# Designing an antibody against UPF0235 protein GX399_18965

Target, the bacterial UPF0235 protein GX399_18965: MAAGYRWEGANLIFQVRVRPRAGRDQWAGPVEGWFQVRIAAPPVDGEANARLREFLATLFGVAKSQVTLLAGETGRDKRLRIAAPQRLPPGIGPPGAPERS

Starting antibody Fv: VH: EVQLVQSGAEVKKPGSSVKVSCKASGGTFKDDGYSWVRQAPGQGLEWMGGIVLIINYLNYAQKFQGRVTITADESTSTAYMELSSLRSEDTAVYYCARSPFIEFHLLDSWGQGTLVTVSS VL: NFMLTQPHSVSESPGKTVTISCTRSSGNIGGLWVYWYQQRPGSAPTTVIYRNNIRPSGVPDRFSGSIDSSSNSASLTISGLKTEDEADYYCQSLGDDYTSLVFGGGTKLTVL

Predicted complex (target, then binder):
């Protein structure tokens, strides 16, 4: 996905490249279709993934249970789903203008 | 209710710098976004850049890249914008504006504006 | 980035309806959330519409927003015009990469 994300109805599918051992959590726009995410956690996959889920839940304004890791449980390159996000971070556009009458 | 109070008007010489402050109250400073928007006399609104501390977001409009620096001090709930290498065309009212975390790109509260006059 | 083009000025009589357009120069308007601000002389802007068509609390229901994909534009419509509606109006969205803000050029509304 060239933009780094796509919409499936009210659900957002996106891909991130994660770097652990950051001084703080950070979100940056996509580079070659991958959002750049830094996580303040050791490079242990379970801890980094737990921190990532918490950060993304906060960022998108959802509960942690609304954040699903679809691929990349090990490694830096991850694909995720956010069910019904309430906020959109920099680099993600809305699912389209409300069709209206 | 978020309130934004900006520093007072300034008169500057070409080639100098100006630093405008914006003190926020009534919100969650770290979670909110703070944009700087200027308006030259008789002209429209022009976005200069913005900052959101909790996600370490900082971005500048391309026109101002290299001349503008936006910072924030969480301990004082104050955002800053510094514009360097001032020219006469930088004469404008400079606004700070807040984005609620729920609506990252909405500017729902505005400071009173700070007039910066650049003259010889 | 693209431009958001607004008419420089519009005018209409009290009690009538005016529509202010905001046309996207490239790309689809449907890919944006469009916001509208009112600015009275000497004052900071205030929000009258967010996310295309939603009114903040306190904004009269005679203000409405819409998107027209065929003209690639957003519109602010003010019905039952009052003299107090005389102001400058700006549309705004995120840019192409959704990391910066883009303002329209502004429209001066005169209520005759």
């Amino acid at each position: 996905m060239a933009a780094g994300y796509r919409w499936e109805g009210a659900n957002l599918i996106f891909q991130v490249r994660v770097r652990p051992r950051a001084g703080r959590d950070q979100w940056a726009g996509p580079v070659e279709g991958w959002f750049q995410v830094r996580i303040a956690a050791p490079p242990v996959d379970g801890e980094a993934n737990a921190r990532l889920r918490e950060f993304l839940a906060t960022l998108f304004g959802v509960a942690k249970s609304q954040v699903t890791l679809l691929a990349g449980e090990t490694g830096r390159d991850k694909r995720l789903r956010i069910a019904a996000p309430q906020r959109l971070p920099p680099g993600i556009g809305p699912p389209g203008a409300p069709e209206r009458s | 209710e978020v309130q934004l109070v900006q520093s007072g008007a300034e008169v500057k010489k070409p080639g100098s710098s100006v630093k405008v402050s914006c003190k926020a109250s009534g919100g969650t400073f770290k979670d909110d976004g703070y944009s700087w928007v200027r308006q030259a006399p008789g002209q429209g609104l022009e976005w200069m850049g913005g900052i959101v501390l909790i996600i370490n977001y900082l971005n500048y409009a391309q026109k101002f890249q290299g001349r503008v620096t936006i910072t924030a001090d969480e301990s004082t709930s104050t955002a800053y914008m510094e514009l360097s290498s001032l020219r006469s065309e930088d004469t404008a009212v400079y606004y700070c504006a807040r984005s609620p975390f729920i609506e990252f790109h909405l500017l729902d509260s505005w400071g009173q504006g700070t007039l910066v006059t650049v003259s010889s | 980035n693209f431009m958001l083009t607004q008419p420089h000025s519009v005018s209409e009589s009290p009690g009538k309806t005016v529509t202010i357009s905001c046309t996207r120069s490239s790309g689809n308007i449907g890919g944006l959330w469009v916001y509208w601000y009112q600015q009275r002389p000497g004052s900071a802007p205030t929000t009258v519409i967010y996310r295309n068509n939603i009114r903040p609390s306190g904004v009269p229901d005679r203000f409405s927003g819409s998107i027209d994909s065929s003209s690639n534009s957003a519109s602010l419509t003010i019905s039952g015009l009052k003299t107090e509606d005389e102001a400058d109006y700006y549309c705004q969205s995120l840019g192409d990469d959704y990391t910066s803000l883009v303002f329209g050029g502004g429209t001066k509304l005169t209520v005759l």

Binder residues carry H: (heavy) or L: (light), target residues have no prefix, and each chain is numbered sequentially. The site centres on a proline-rich loop from Arg87 to Ala97, with helical Thr58 and Leu59, loop residue Arg24 and strand residue Gln26. All structures and binding outcomes here are computed, and none has been tested experimentally. Each step mutates the incumbent, the best design so far.

## H:I55A, H:F101M, H:E103D

Problem: Would swapping the starting design for this variant improve predicted binding?

Solution: Yes, greatly, and it becomes the incumbent. H:Ile55 lay against Leu59 and Pro90, whereas H:Ala55 forms a backbone hydrogen bond with Trp27. Its neighbours gain contacts: H:Ile54 with Thr58, H:Asn56's backbone with Gln26, and H:Tyr57 with Ala28. Perhaps the smaller residue lets CDR-H2 settle against the strand. H:Met101 gives up Thr58 and Leu59 but adds a backbone hydrogen bond to Arg87, while H:103 makes no lasting contact either way. No mutation can be credited alone.

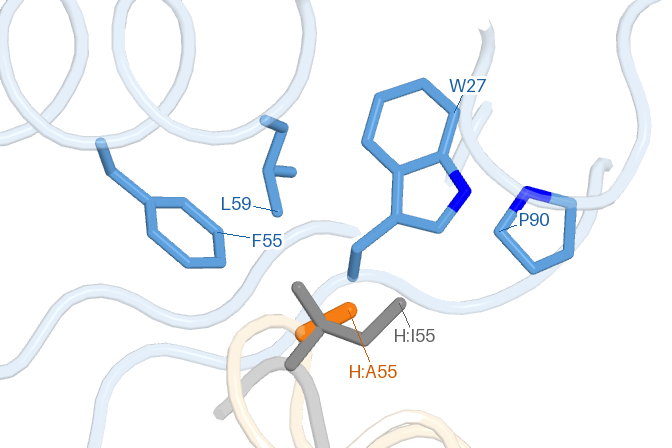
H:I55A near Trp27, Phe55, Leu59 and Pro90, with the old side chain gray, the new orange and target residues blue. Dashes in these pictures mark polar contacts in a single prediction; only those that persist from model to model count as bonds in the text.

## H:L53F, H:Y57E, L:Y98P

Problem: How do these mutations affect the computed favourability of binding?

Solution: It drops sharply, and no reliable pose emerges. H:Leu53 only grazed Arg24, but H:Tyr57 covered Trp27, Ala28 and Pro90, and L:Tyr98 lined Gly91 through Pro94. Losing both rings is a plausible cause.

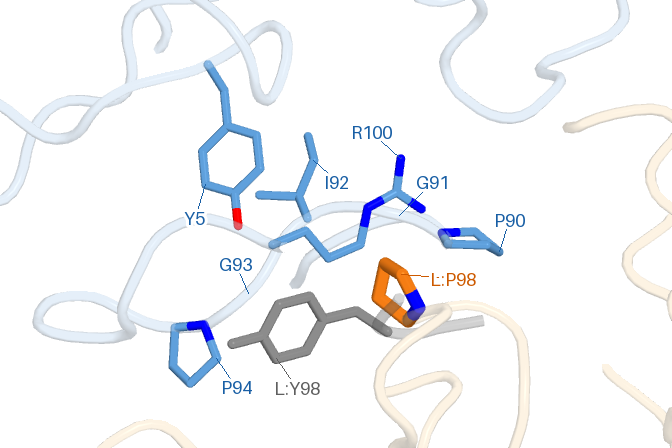
L:Y98P, laid onto the earlier pose, beside Pro90 through Pro94.

## H:V52L

Problem: Is H:V52L a predicted gain or loss for binding?

Solution: Seemingly a gain, and it is carried forward. Valine hardly reached Pro90, while the longer leucine rests against its ring, probably improving the nonpolar fit. L:Arg51 also gains a hydrogen bond to the Gln86 backbone.

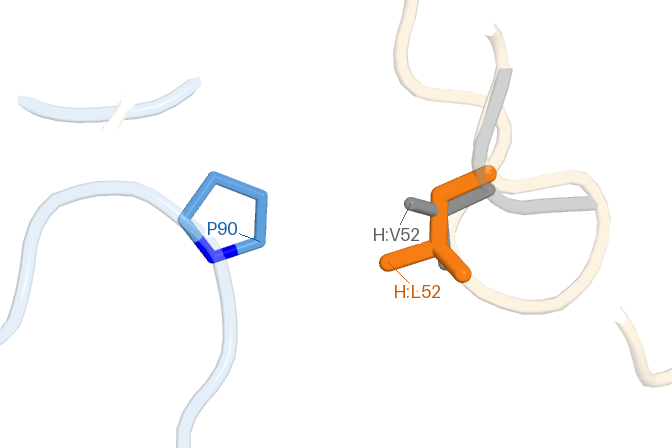
H:V52L beside Pro90.

## H:N56T, L:N52Q, L:Y98T

Problem: Are these mutations tolerated without loss of predicted affinity?

Solution: No, modelled affinity falls, so the incumbent stays. L:Thr98 loses tyrosine's loop packing and backbone bond with Gly91. H:Thr56 trades a hydrogen bond to Arg24 for one to the Asp25 backbone, and L:52 remains peripheral. The binder shifts, gaining a salt bridge from H:Asp31 to Arg87 but pulling H:Phe104 off Arg87 and Leu88. The lost packing may outweigh the new polar contacts.

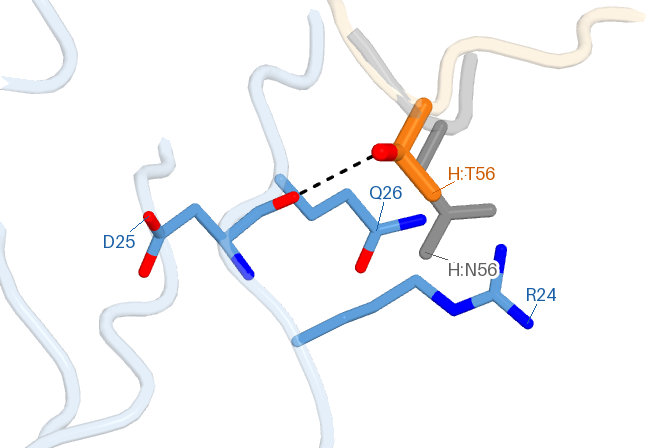
H:N56T beside Arg24, Asp25 and Gln26.

## L:W33F

Problem: Is any binding benefit expected from L:W33F?

Solution: No benefit and no harm, so tryptophan stays. Phenylalanine keeps the Pro94 contact and loses Leu88, which suggests that this position need not reach Leu88.

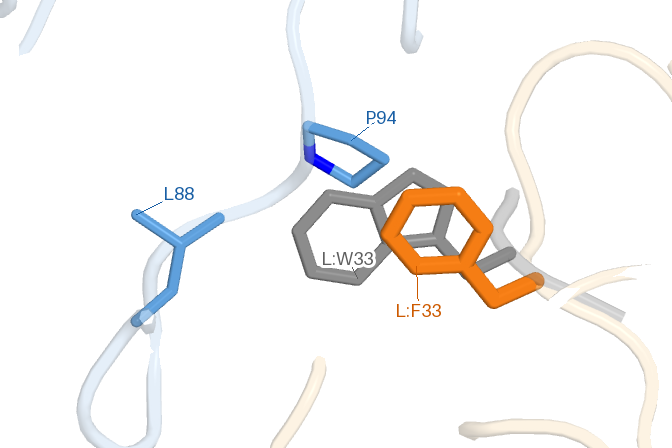
L:W33F beside Leu88 and Pro94.

## H:H105M, L:L32W, L:R51E

Problem: Rate this trio for predicted binding: helps, hurts or neutral?

Solution: It hurts and is dropped. L:Trp32 reaches Ile92, Gly93 and Arg100, where leucine only brushed Pro94, and H:105 stays marginal. However, L:Glu51 cannot donate arginine's hydrogen bond to the Gln86 backbone. The pose moves, H:Met101 exchanges its Arg87 bond for one with Leu88, and H:Phe104 leaves both residues. The new contacts apparently fail to compensate.

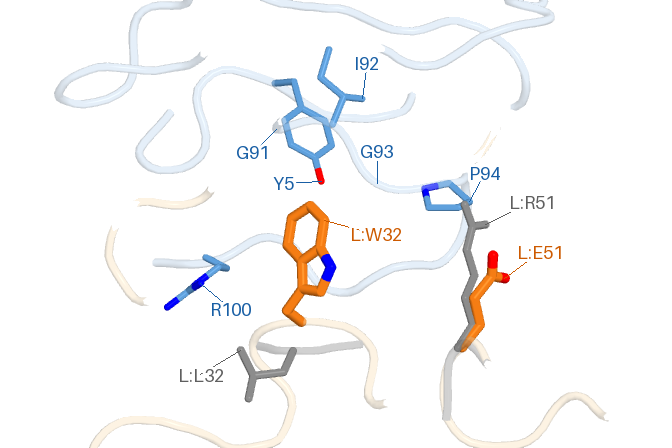
L:L32W and L:R51E near Ile92, Gly93, Pro94 and Arg100, with the old binder laid onto the new pose.

## L:Y98L

Problem: Would replacing the incumbent with the L:Y98L variant improve modelled binding?

Solution: No, it is a setback. Leucine retains the backbone bond and packing with Gly91 but loses Ile92, Gly93 and Pro94. A flat ring probably covers this stretch better than a branched chain. Elsewhere, H:Met101 loses its Arg87 bond, and H:Phe104 trades Arg87 and Leu88 for Pro90.

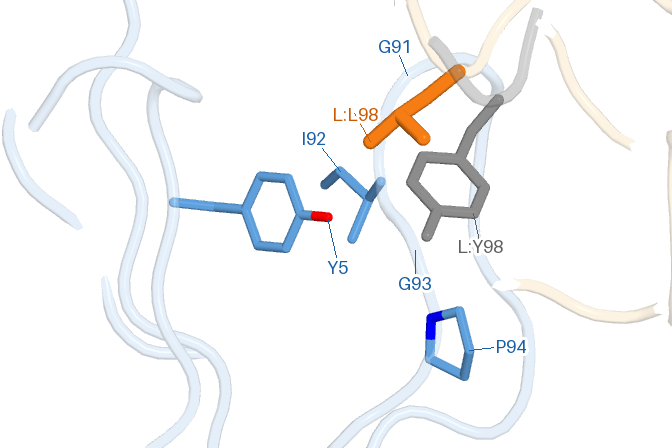
L:Y98L beside Tyr5 and Gly91 through Pro94.

## H:A55D

Problem: What does H:A55D do to the predicted favourability of binding?

Solution: It goes down steeply, leaving no dependable pose. Alanine's backbone paired with Trp27 close to Phe55 and Leu59. Aspartate would probably bury a charge in these hydrophobic surroundings.

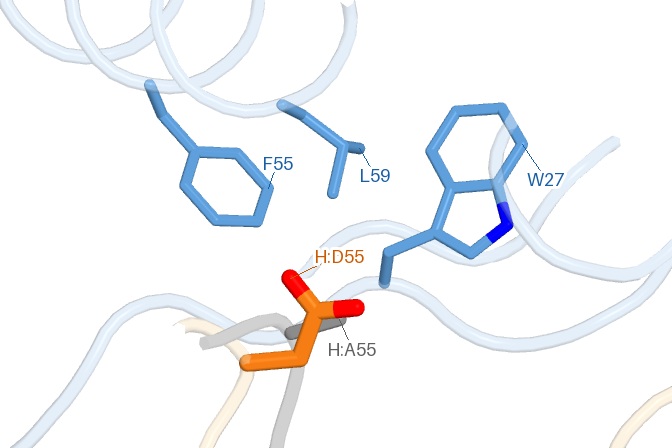
H:A55D near Trp27, Phe55 and Leu59.

## H:A55I, H:F104Y, L:W33F

Problem: Would you expect a gain or a loss for binding?

Solution: The prediction is a loss. H:Ile55 keeps the Trp27 bond and adds packing with Trp27, Phe55 and Leu59. H:Tyr104 keeps its loop contacts and adds hydrogen bonds to Arg87 and the Leu59 backbone. Against this, L:Phe33 loses Leu88 and L:Tyr98 loses Pro94. L:W33F was neutral alone, which casts suspicion on the heavy-chain pair, but the contacts do not readily explain the result.

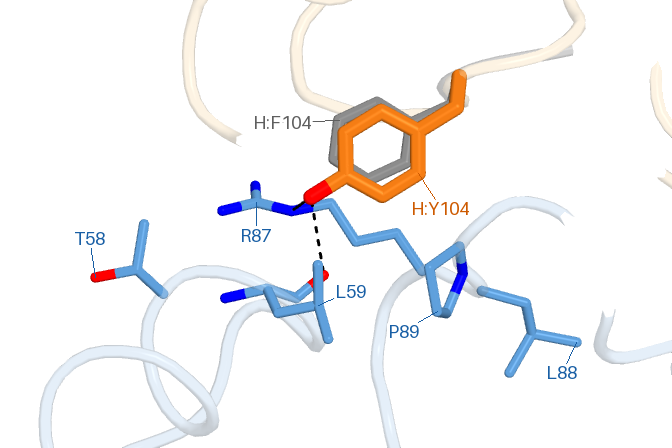
H:F104Y among Thr58, Leu59 and Arg87 through Pro89.

## H:I54G

Problem: Is H:I54G tolerated without loss of computed affinity?

Solution: No, affinity is predicted to fall. Isoleucine leaned on Thr58 in the helix, whereas glycine scarcely meets Phe55. Removing the side chain costs that packing and may also loosen CDR-H2.

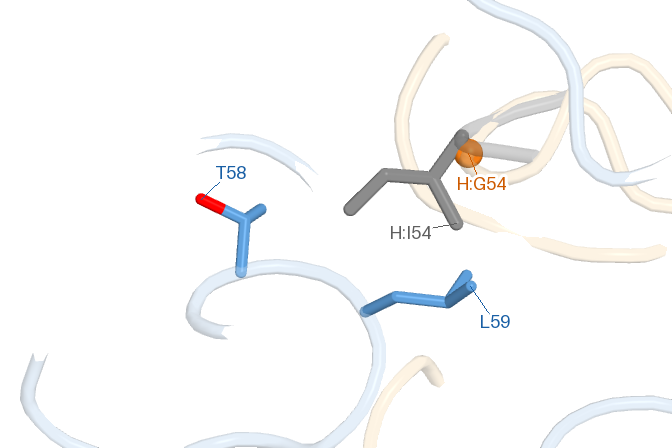
H:I54G beside Thr58 and Leu59.

## H:Y57D

Problem: Is there any predicted binding benefit from H:Y57D?

Solution: None. It is a severe liability, and the binder cannot be placed with confidence. A short, charged aspartate seems a poor substitute for a ring spanning nonpolar Trp27, Ala28 and Pro90. This also fits the earlier variant containing H:Y57E.

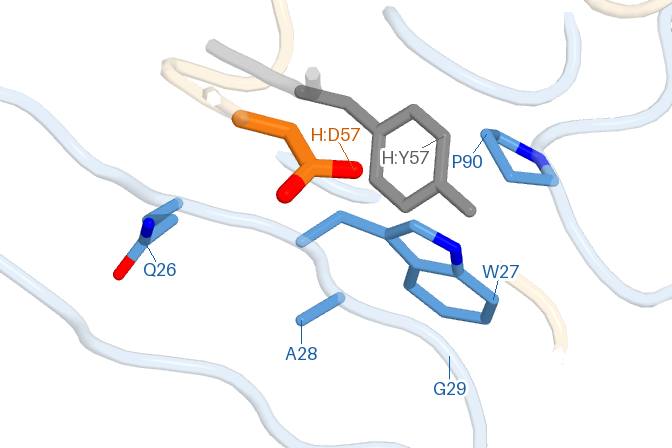
H:Y57D near Trp27, Ala28 and Pro90.

## H:N56Y, L:G30Y, L:W33I

Problem: Does this combination help modelled binding, hurt it, or neither?

Solution: It is neutral and is not adopted. H:Tyr56 loses the Arg24 hydrogen bond but keeps the packing and its backbone bond to Gln26. L:Tyr30 replaces a backbone bond with Ala97 by packing there, and L:Ile33 holds Pro94 without Leu88. These positions seem permissive, although opposing effects could cancel.

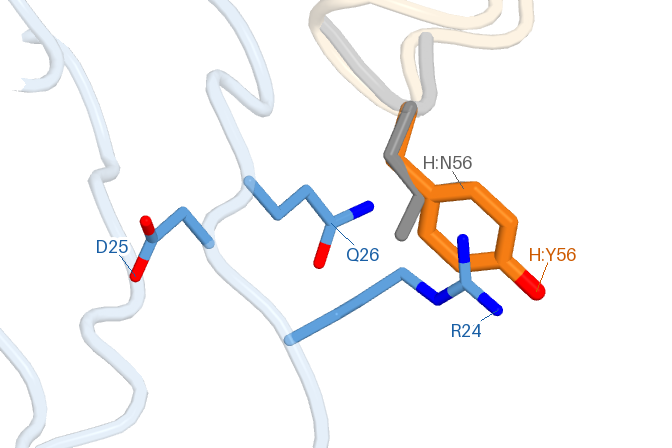
H:N56Y beside Arg24, Asp25 and Gln26.

## L:Y98F

Problem: Would switching to the L:Y98F variant improve predicted binding?

Solution: No, it is a lateral change, and tyrosine stays. Phenylalanine preserves the Gly91 backbone bond and the packing through Pro94. Taken with L:Y98L, this suggests that the ring matters and the hydroxyl is dispensable.

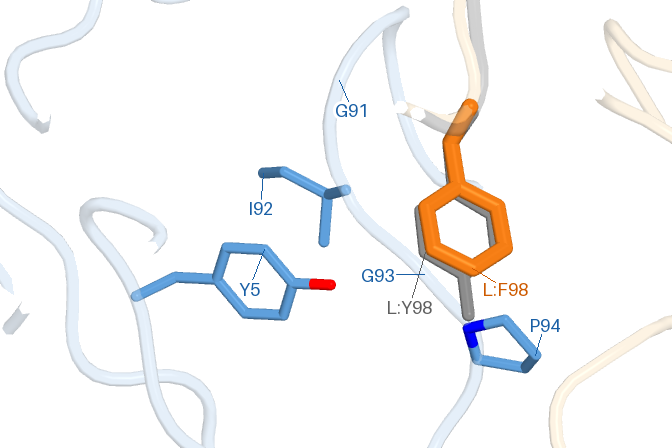
L:Y98F beside Tyr5 and Gly91 through Pro94.

## H:A55I, H:N56R, L:R51Y

Problem: How does the computed favourability of binding respond to these mutations?

Solution: It falls a long way, with no trustworthy pose. The original residues hydrogen-bonded to Trp27, Arg24, Gln26 and Gln86. H:Arg56 might repel Arg24, H:Ile55 might crowd the strand, and L:Tyr51 might miss Gln86, but these effects cannot be separated.

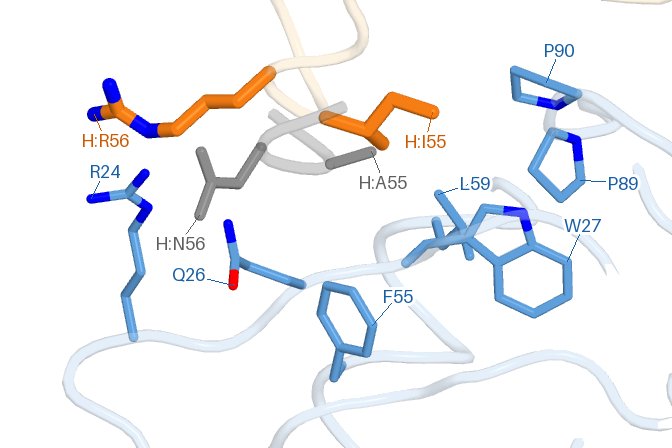
H:A55I and H:N56R near Arg24, Gln26, Trp27 and Leu59.

## H:I102Q

Problem: Do you expect H:I102Q to be a gain or a loss for binding?

Solution: It is a predicted wash, so the incumbent stands. Both side chains merely skim Gln86 and Arg87, which probably explains why polarity matters little here.

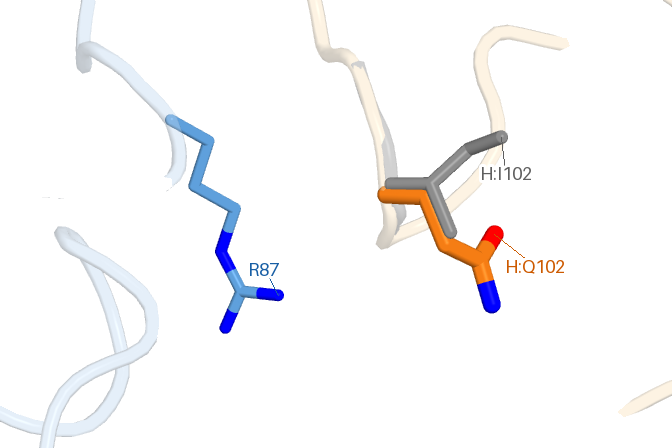
H:I102Q beside Arg87.

## H:M101W, L:R51D, L:Y98W

Problem: Can the design take these mutations without losing predicted affinity?

Solution: No, the modelled loss is large. L:Trp98 leaves Gly91 through Pro94 for Pro30 and Arg100, perhaps because it is too bulky for tyrosine's place. L:Asp51 loses the Gln86 bond, and H:Trp101 bonds with Leu88 instead of Arg87. In the shifted pose, H:Asp31 forms a salt bridge with Arg87, but H:Phe104 loses Arg87 through Pro89.

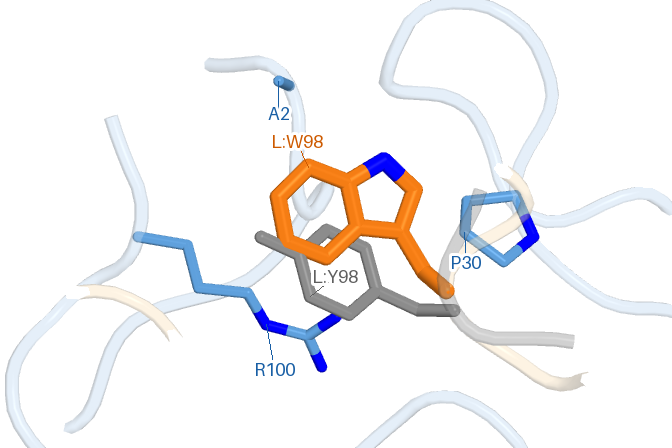
L:Y98W near Ala2, Pro30 and Arg100, with the old binder laid onto the new pose.

## L:L32F

Problem: Does L:L32F bring any predicted binding benefit?

Solution: It brings neither benefit nor harm and is not kept. Phenylalanine, like leucine, only brushes Pro94, so the ring apparently finds little to engage.

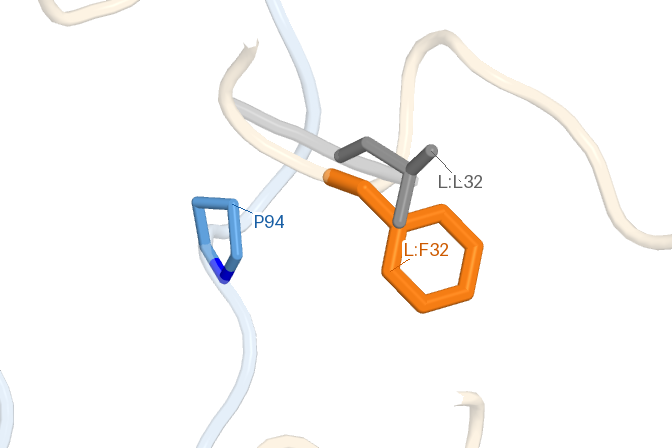
L:L32F beside Pro94.

## The resulting design

The best design carries H:V52L, H:I55A, H:F101M and H:E103D. Its interface is confidently modelled, and it is predicted to bind far better than the start.

Its sequence: VH: EVQLVQSGAEVKKPGSSVKVSCKASGGTFKDDGYSWVRQAPGQGLEWMGGILLIANYLNYAQKFQGRVTITADESTSTAYMELSSLRSEDTAVYYCARSPMIDFHLLDSWGQGTLVTVSS VL: NFMLTQPHSVSESPGKTVTISCTRSSGNIGGLWVYWYQQRPGSAPTTVIYRNNIRPSGVPDRFSGSIDSSSNSASLTISGLKTEDEADYYCQSLGDDYTSLVFGGGTKLTVL

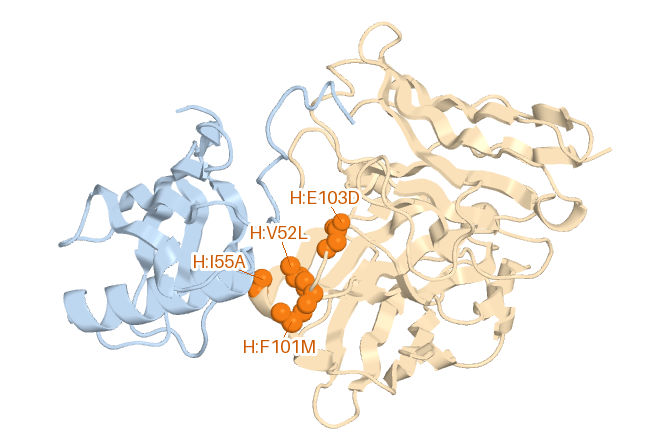
The whole final complex, with the target pale blue, the binder pale orange and side chains that differ from the start as orange spheres.

## What this target wants

The predictions favour nonpolar packing along the proline-rich loop, supported by hydrogen bonds involving the backbone. That means leucine at H:52 against Pro90, phenylalanine at H:104 against Arg87 through Pro89, and tyrosine or phenylalanine at L:98 along Gly91 through Pro94. H:Met101 and L:Arg51 bond to Arg87 and Gln86 respectively, though neither was varied alone.

At the strand and helix, they favour hydrophobic H:Ile54, small H:Ala55 and aromatic H:Tyr57, with H:Asn56 contacting Arg24 and Gln26. Positions L:32, L:33 and H:102 each tolerate a substitution without improving.

They argue against aspartate at H:55 or H:57, glycine at H:54, and removing the ring at L:98. Extra contacts alone are a poor guide: every variant that shifts the pose and gains the Arg87 salt bridge also loses H:Phe104 packing and is predicted to bind less well.